# Designing a nanobody against 50S ribosomal protein L7ae

Target, 50S ribosomal protein L7ae: MSSSGNSSPSKNSFLPPKSRRRMRMTNKALSNLGMAMRAGKVITGDETVLKAVRQGKARLVLVAADASDNTKKKYRDKCSSYGVPLAEAFTRDSLGQALGKEERVIVAITDSGFANMIRGQLSQNTEVEYID

Starting nanobody: QVQLVESGGGLVQAGGSLRLSCVVSGSINSIYILGWYRQAPGKQRELVAAINSDGSTYYVDSVKGRFTISKDNAKKTVYLQMNSLKPEDTADYFCNLDQFLPKNTEVWGQGTQVTVSS

Predicted structure:
């Protein structure tokens, strides 16, 4: 039984929800990942990233959030062993899009400036402020 | 359809300055990178400077301190201020727009020649 929908604006219609604010911060991080790629500061591919981690060239590793648990554990363990920061962020599709490529599971950022900026932007747990 | 039109190239003596402009016609997504690339004869095209939608910038080492990228959102224009020009800066300079989400698009301008004489 369908009914005609009535929507009335609420006082909360002007406040971004948590998911919208996280999507905006994720979009900034994605844009800066794209810039890092164009600057030649991104490596992708399983063996290439693992080699960069072992060689101390990786400053931040990103694993697609929609990767399997086994994949995420593999990179967590490797990055932890070598003291490389890791973030689980984006989807395989959006990672690939930022790089101008097809789907990507894993990327490494090799520049500390880009890595620090992107890591800060990916922080989903900004305990300081959500606009509610 | 998005188009990029560069201007401001020309002949300048070493030590001089030029300001390149790139006007974007059409719709720009909220997530983008605007960049200046250059290509000298016999060399590969290289990124010179970029600015993204949040205002973050990048410069290749050879131009740091001499070149400044900026944008004017209202005019949909990106600028490259080139100071202390050197003969090795001689190249075709290309504007590039790289847009993400919801769909990737990439657009190049036709280029503007910069020639720096000694």
């Amino acid at each position: 039984m369908s009914s005609s929908g009535n929507s009335s604006p609420s006082k909360n219609s002007f406040l971004p929800p948590k998911s919208r604010r996280r999507m905006r911060m994720t979009n900034k991080a994605l844009s800066n990942l794209g810039m890092a790629m164009r600057a030649g500061k991104v490596i992708t591919g399983d063996e290439t990233v693992l080699k960069a981690v072992r060689q101390g060239k990786a400053r931040l590793v990103l694993v697609a959030a929609d990767a399997s648990d086994n994949t995420k554990k593999k990179y967590r363990d490797k990055c932890s062993s070598y003291g490389v920061p890791l973030a689980e962020a984006f989807t395989r599709d959006s990672l690939g899009q930022a790089l101008g490529k097809e789907e990507r599971v894993i990327v490494a950022i090799t520049d500390s400036g880009f890595a620090n900026m992107i890591r800060g932007q990916l922080s989903q747990n900004t305990e300081v402020e959500y606009i509610d | 359809q998005v188009q990029l039109v560069e201007s401001g190239g020309g002949l300048v003596q070493a030590g001089g300055s030029l300001r390149l402009s790139c006007v974007v016609s059409g719709s720009i997504n909220s997530i983008y990178i605007l960049g200046w690339y250059r290509q000298a004869p016999g060399k590969q095209r290289e990124l010179v400077a970029a600015i993204n939608s949040d205002g973050s910038t990048y410069y290749v080492d050879s131009v740091k301190g001499r070149f400044t990228i900026s944008k004017d959102n209202a005019k949909k224009t990106v600028y490259l201020q080139m100071n202390s020009l050197k003969p090795e800066d001689t190249a075709d300079y290309f504007c590039n727009l790289d847009q993400f989400l919801p769909k990737n698009t990439e657009v190049w301008g036709q280029g503007t020649q910069v020639t720096v004489s000694s």

Every structure and outcome below is a computed prediction, and none has been tested in the laboratory.

## The CDR3 and CDR2 loops

Problem: Nanobody Glu106, in CDR3, has no steady contact with the target. What does aspartate in place of Glu106 do?

Solution: Predicted binding is reduced, so the parent sequence, the best design so far, stays. The mutant cannot be placed reliably on the target, and the contacts do not explain the loss.

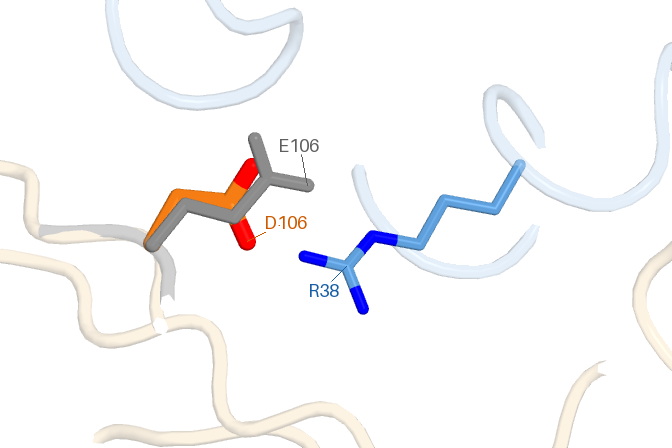
Aspartate (orange) in place of nanobody Glu106 (gray), with target Arg38 (blue). These views use one predicted model apiece and draw its polar contacts as dashes; the text follows the consensus of the predictions, so the two can differ.

Problem: Nanobody Ser56 grazes target Asn32, Met35 and Met117, while nanobody Leu101 brushes target Asn27, Leu30 and Gln97. What follows from isoleucine in place of Ser56 and asparagine in place of Leu101?

Solution: Computed binding goes down, and both mutations are dropped. No dependable binding mode emerges, and either change could be responsible.

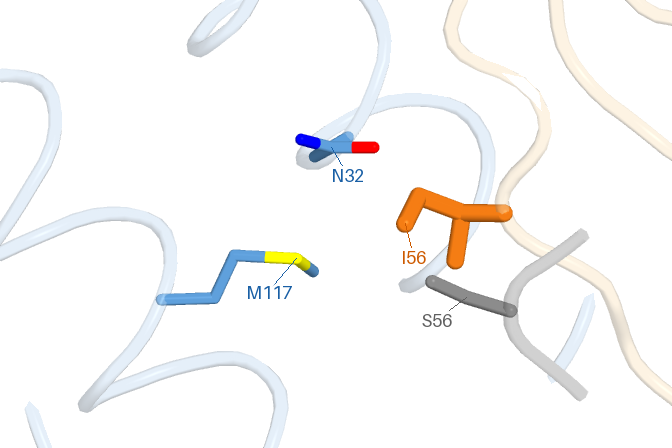
Isoleucine in place of Ser56, with target Asn32 and Met117.

Problem: Asp54 of CDR2 rests against target Lys28. How does threonine in place of Asp54 fare?

Solution: It brings a predicted loss and is not kept. The mutant's placement is uncertain. Threonine may give up an attraction to the lysine without adding enough surface to compensate.

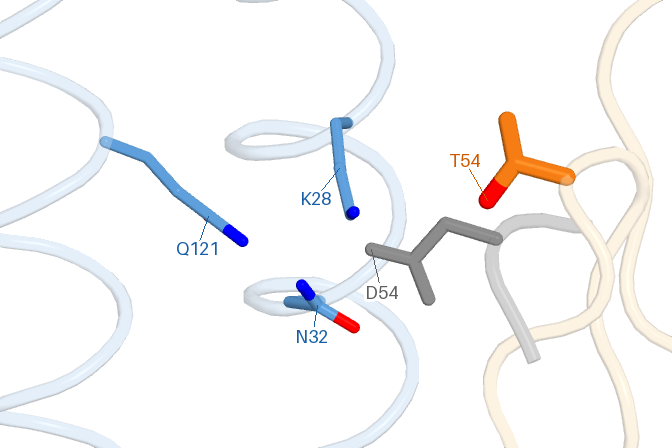
Threonine in place of Asp54, with target Lys28, Asn32 and Gln121.

Problem: Ala50 and Asn52 of CDR2 both lie against Met35 on a target helix, and Asn52 hydrogen-bonds to target Asn32. What happens with leucine in place of Ala50 and phenylalanine in place of Asn52?

Solution: The modelled interaction gets much weaker, and the parent sequence stands. There is no trustworthy arrangement to inspect, but crowding around the methionine and loss of the hydrogen bond are both plausible causes.

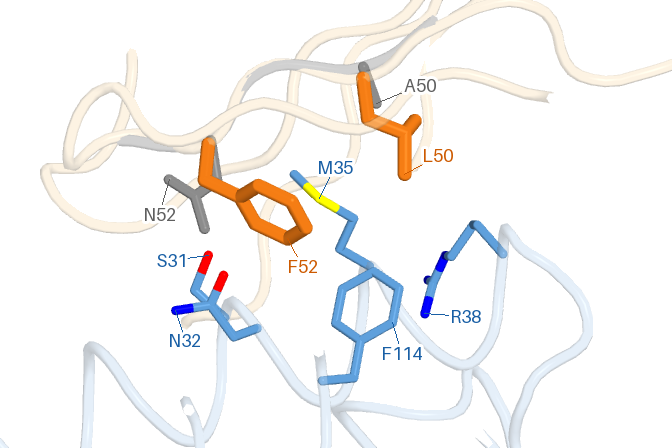
Phenylalanine in place of Asn52 and leucine in place of Ala50, laid onto the parent's pose, with target Ser31, Asn32, Met35, Arg38 and Phe114.

## Around target Met35 and Arg38

Problem: Asp98 of CDR3 lies against target Arg38 and forms a salt bridge with it, while nanobody Ser56 only skims target Asn32, Met35 and Met117. What comes of glycine in place of Ser56 and phenylalanine in place of Asp98?

Solution: Predicted binding is improved, and both mutations enter the parent sequence. Gly56 just reaches target Met35, and Phe98 sits against target Arg38 and Gly100. An aromatic face can pair well with arginine, which may repay the lost salt bridge, though neither mutation is tested alone.

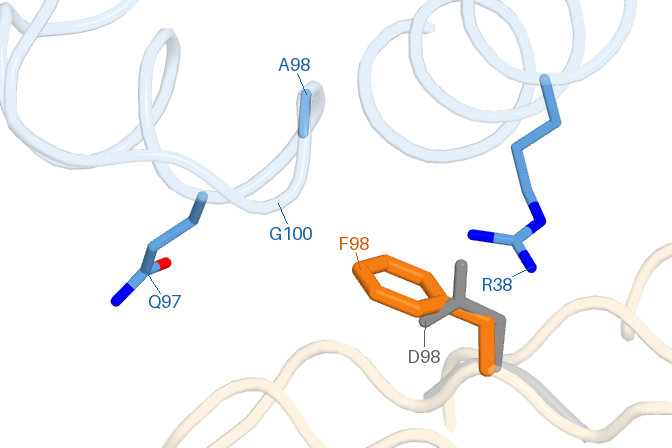
Phenylalanine in place of Asp98, with target Arg38, Gln97, Ala98 and Gly100.

Problem: Tyr58 of CDR2 covers target Met35, Ala39 and Phe114. What is the effect of histidine in place of Tyr58?

Solution: Computed binding goes down, so tyrosine stays. Histidine reaches the same residues, but nanobody framework residue Leu47 loses contact with target Arg38. A smaller, more polar ring probably suits this hydrophobic patch less well.

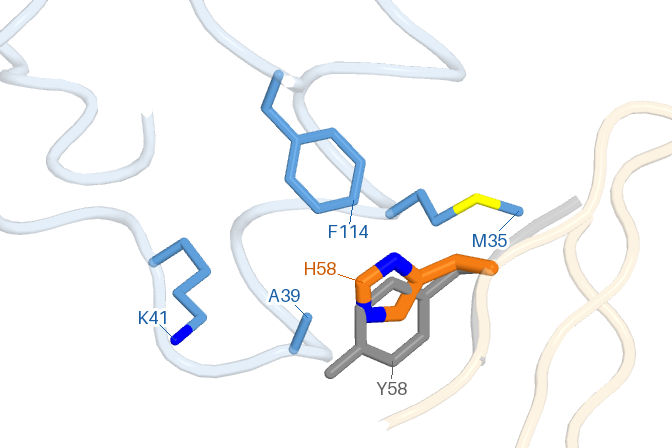
Histidine in place of Tyr58, with target Met35, Ala39, Lys41 and Phe114.

Problem: Phe100 of CDR3 nestles among target Leu30, Ser31, Gln97 and Ala98. What if arginine in place of Phe100 accompanies histidine in place of Tyr58, over the patch just described?

Solution: The result is a predicted loss, and neither is kept. His58 retains the tyrosine's partners, but Arg100 holds only target Gln97. Nanobody Asn52, Asp54 and Phe98 lose their respective links to target Asn32, Lys28 and Arg38, although nanobody Asn104 now meets target Gly100. A charged side chain may fit poorly where the phenyl ring sat, but histidine is already unfavorable alone.

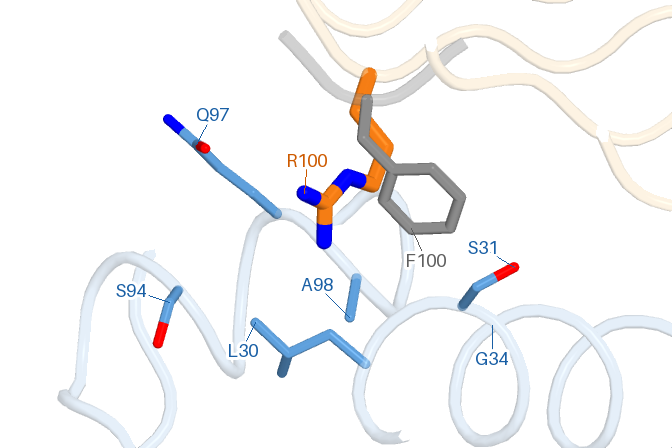
Arginine in place of Phe100, with target Leu30, Ser31, Gly34, Ser94, Gln97 and Ala98.

Problem: Ile33 of CDR1 contacts target Gly34 and Met35, and nanobody Ala50 shares that methionine. How does a mutant with glutamine in place of Ile33 and serine in place of Ala50 compare?

Solution: Predicted binding is sharply reduced, and the pair is discarded. The complex has no well-defined pose. Both mutations add polarity beside the methionine, which likely prefers nonpolar neighbors.

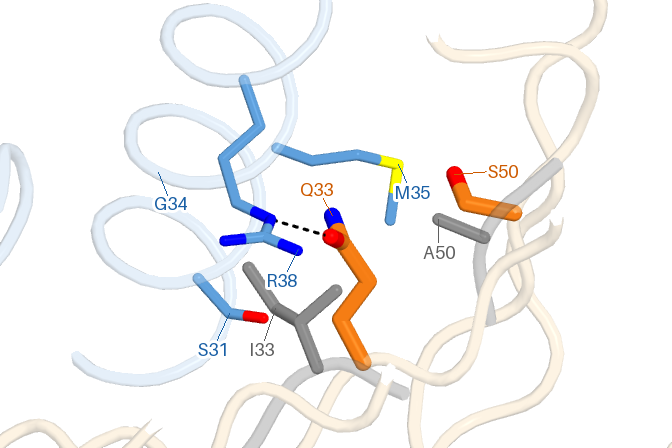
Glutamine in place of Ile33 and serine in place of Ala50, with target Ser31, Gly34, Met35 and Arg38.

## Along CDR2

Problem: Nanobody Gly55 has no lasting target contact, and its neighbor Gly56 grazes target Met35. What do aspartate in place of Gly55 and aspartate in place of Gly56 bring?

Solution: They bring a predicted gain, and both are carried forward. Asp55 still has no partner, while Asp56 leans on target Asn32 and hydrogen-bonds to it. That bond is a likely contributor, though added negative charge near a basic target surface could also help.

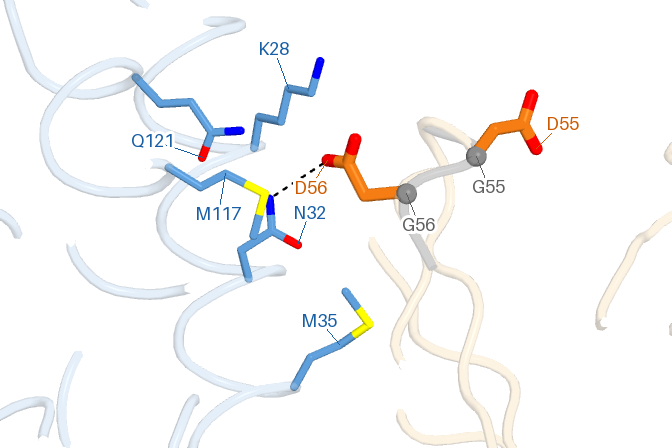
Aspartates in place of Gly55 and Gly56, with target Lys28, Asn32, Met35, Met117 and Gln121.

Problem: Nanobody Ile51 lightly brushes target Met35, and nanobody Tyr58 still covers target Met35, Ala39 and Phe114. What about methionine in place of Ile51 with phenylalanine in place of Tyr58?

Solution: The modelled interaction gets weaker, leaving the parent sequence as it is. Met51 remains marginal, and Phe58 keeps target Ala39 and Phe114 but not Met35. The tyrosine hydroxyl may help position the ring, or the mutation at 51 may disturb the loop.

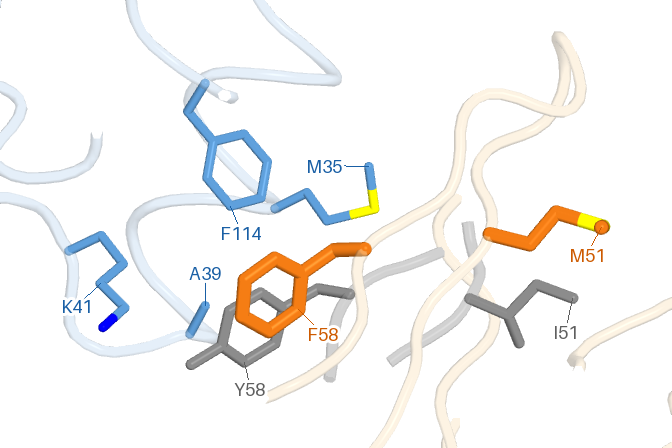
Phenylalanine in place of Tyr58 and methionine in place of Ile51, with target Met35, Ala39, Lys41 and Phe114.

Problem: Nanobody Asn52 now hydrogen-bonds to target Ser31 and Asn32 and lies against Ser31 and Met35. Lys103 of CDR3 has no steady partner. What results from tyrosine in place of Asn52 and aspartate in place of Lys103?

Solution: Computed binding goes down steeply, and neither mutation survives. The mutant finds no convincing placement. Both mutants with a ring at 52 suffer large predicted losses, suggesting a need for a small polar residue, although each carries a second mutation.

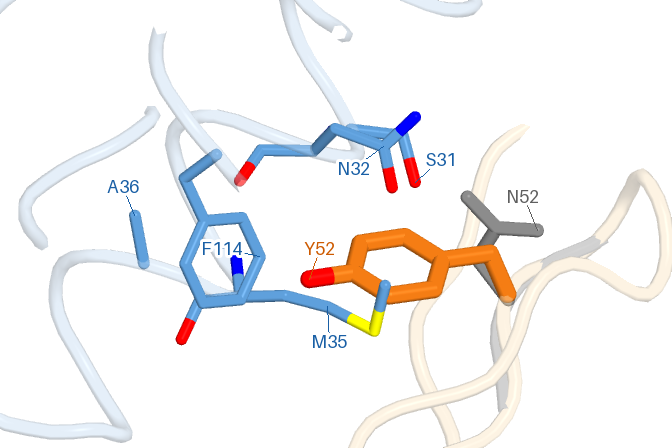
Tyrosine in place of Asn52, laid onto the parent's pose, with target Ser31, Asn32, Met35, Ala36 and Phe114.

Problem: With nanobody Ile51 skimming target Met35 and nanobody Tyr58 over its hydrophobic patch, how do proline in place of Ile51 and asparagine in place of Tyr58 fare?

Solution: A large predicted loss rules the pair out. No reliable complex is modelled. Proline may distort the backbone leading into CDR2, and asparagine probably cannot cover the patch as a ring does.

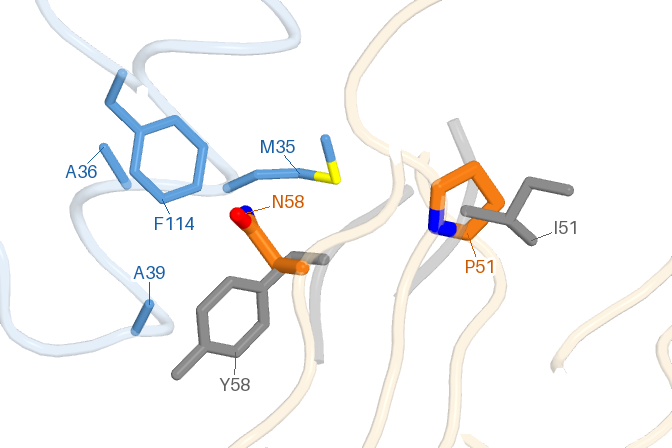
Asparagine in place of Tyr58 and proline in place of Ile51, laid onto the parent's pose, with target Met35, Ala36, Ala39 and Phe114.

Problem: Nanobody Thr57 hardly reaches target Met35, and nanobody Lys103 has no regular contact. What happens with isoleucine in place of Thr57 and tyrosine in place of Lys103?

Solution: Predicted binding is essentially unchanged, and the parent sequence is retained. Nanobody Asp56 picks up target Met117, but neither new side chain engages the target, which probably explains the indifference.

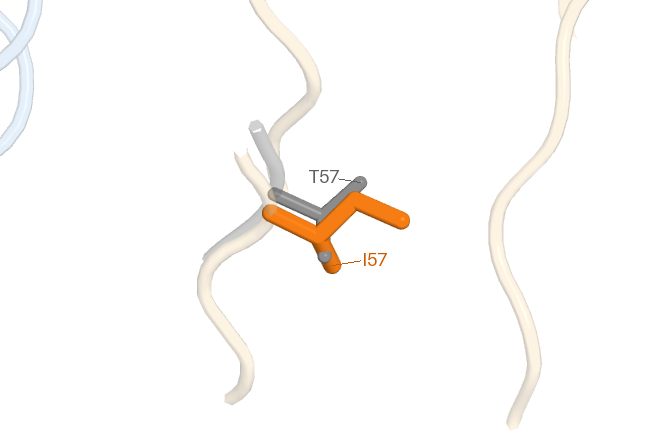
Isoleucine in place of Thr57, with no target residue close enough to draw.

## Target Asn27, Lys28 and the interface rim

Problem: Ile31 of CDR1 touches target Asn27, and nanobody Asp54 touches target Lys28. What follows from leucine in place of Ile31 and arginine in place of Asp54?

Solution: The modelled interaction gets far weaker, and both are dropped. Leu31 has no steady contact, Arg54 stays against target Lys28, and nanobody Asp56 no longer nestles against target Asn32. Repulsion between arginine and lysine could be to blame, as could leucine's different branching.

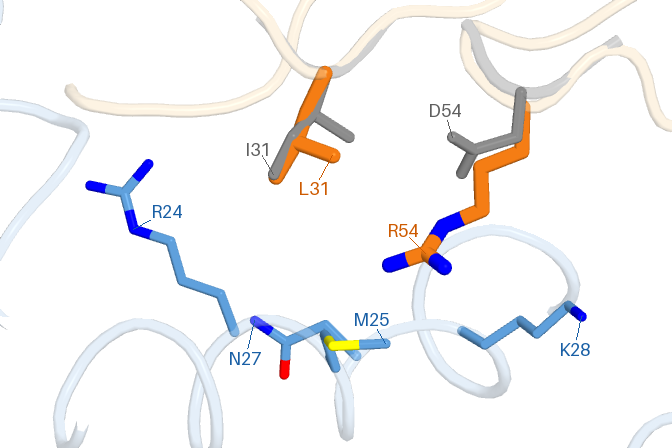
Arginine in place of Asp54 and leucine in place of Ile31, with the parent laid onto the new pose beside target Arg24, Met25, Asn27 and Lys28.

Problem: Nanobody Asp54 still rests on target Lys28. What does phenylalanine in place of Asp54 do?

Solution: Computed binding goes up greatly, and this mutant becomes the parent sequence. Phe54 spreads across target Arg24, Asn27, Lys28 and Ser31. In CDR3, Phe98 and Phe100 regain contact with target Gly100 and Gln97 respectively, and Leu101 adds a backbone hydrogen bond to target Gln97. The ring probably covers the hydrocarbon stems of the arginine and lysine, offering a broad, uncharged face that the other residues tried here lack.

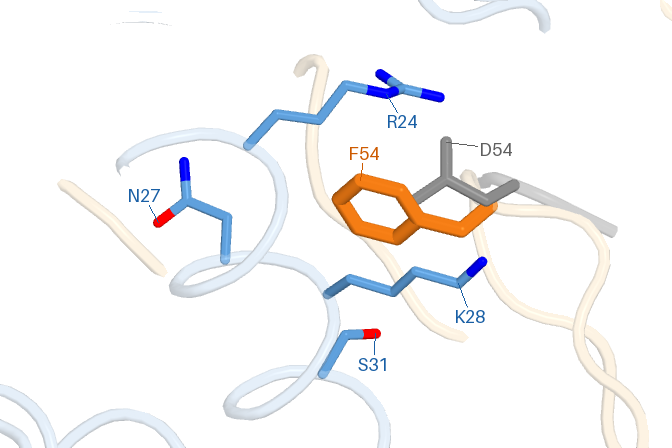
Phenylalanine in place of Asp54, with the parent laid onto the new pose beside target Arg24, Asn27, Lys28 and Ser31.

Problem: Ser30 of CDR1 has no steady partner, while nanobody Glu106 now forms a salt bridge with target Arg38. What comes of glycine in place of Ser30 and aspartate in place of Glu106?

Solution: Predicted binding stays about level, so neither is adopted. Gly30 makes no steady contact, and Asp106 keeps the salt bridge. Nanobody Tyr37 and Asn96 gain hydrogen bonds to target Arg38, perhaps offsetting the lost bond from nanobody Leu101 to target Gln97. The earlier cost of Asp106 seems to depend on the surrounding sequence.

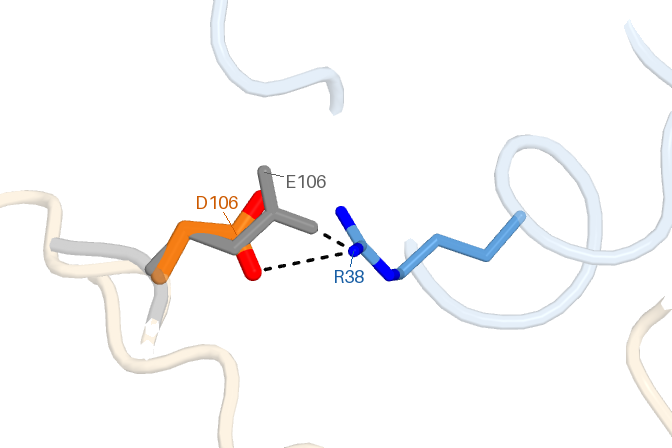
Aspartate in place of Glu106, with target Arg38.

## The whole interface

The best design has phenylalanine in place of Asp54 and of Asp98, and aspartate in place of Gly55 and of Ser56. Its predicted binding is greatly improved over the start, and its interface is modelled with confidence.

Final nanobody: QVQLVESGGGLVQAGGSLRLSCVVSGSINSIYILGWYRQAPGKQRELVAAINSFDDTYYVDSVKGRFTISKDNAKKTVYLQMNSLKPEDTADYFCNLFQFLPKNTEVWGQGTQVTVSS

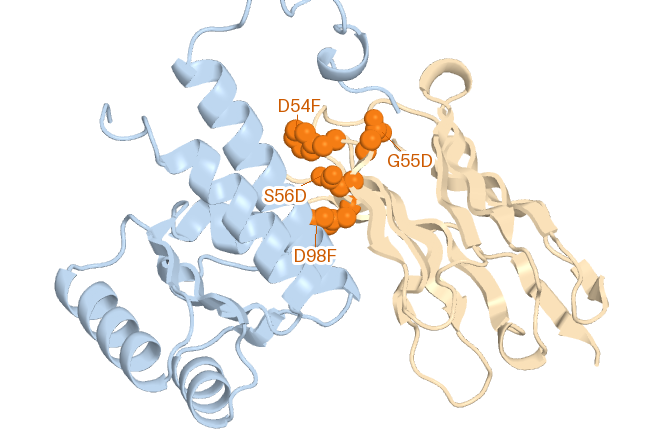
The final complex, with the target pale blue, the nanobody pale orange and side chains that differ from the start as orange spheres.

The predictions favor aromatic rings against this target's helices, even beside positive charges. The clearest case is binder Phe54, over target Arg24, Asn27, Lys28 and Ser31. With less direct evidence, they favor binder Phe98 beside target Arg38 and binder Phe100 against target Leu30 and Ala98. Tyrosine is preferred at binder position 58, over target Ala39 and Phe114.

Around target Met35, the favored binder keeps nonpolar Ile33, small Ala50 and compact, polar Asn52, with Ile31 farther along at target Asn27. Polar links complete the modelled interface: binder Asn52 and Asp56 hydrogen-bond to target Asn32, CDR3 hydrogen-bonds to target Gln97, and binder Glu106 pairs with target Arg38.

In the binder, the predictions argue against threonine at 54 and histidine at 58. From paired mutations, they also caution against bulk at 50 and 52, polarity at 33 and 50, proline at 51, asparagine at 58, and arginine at 54 or 100.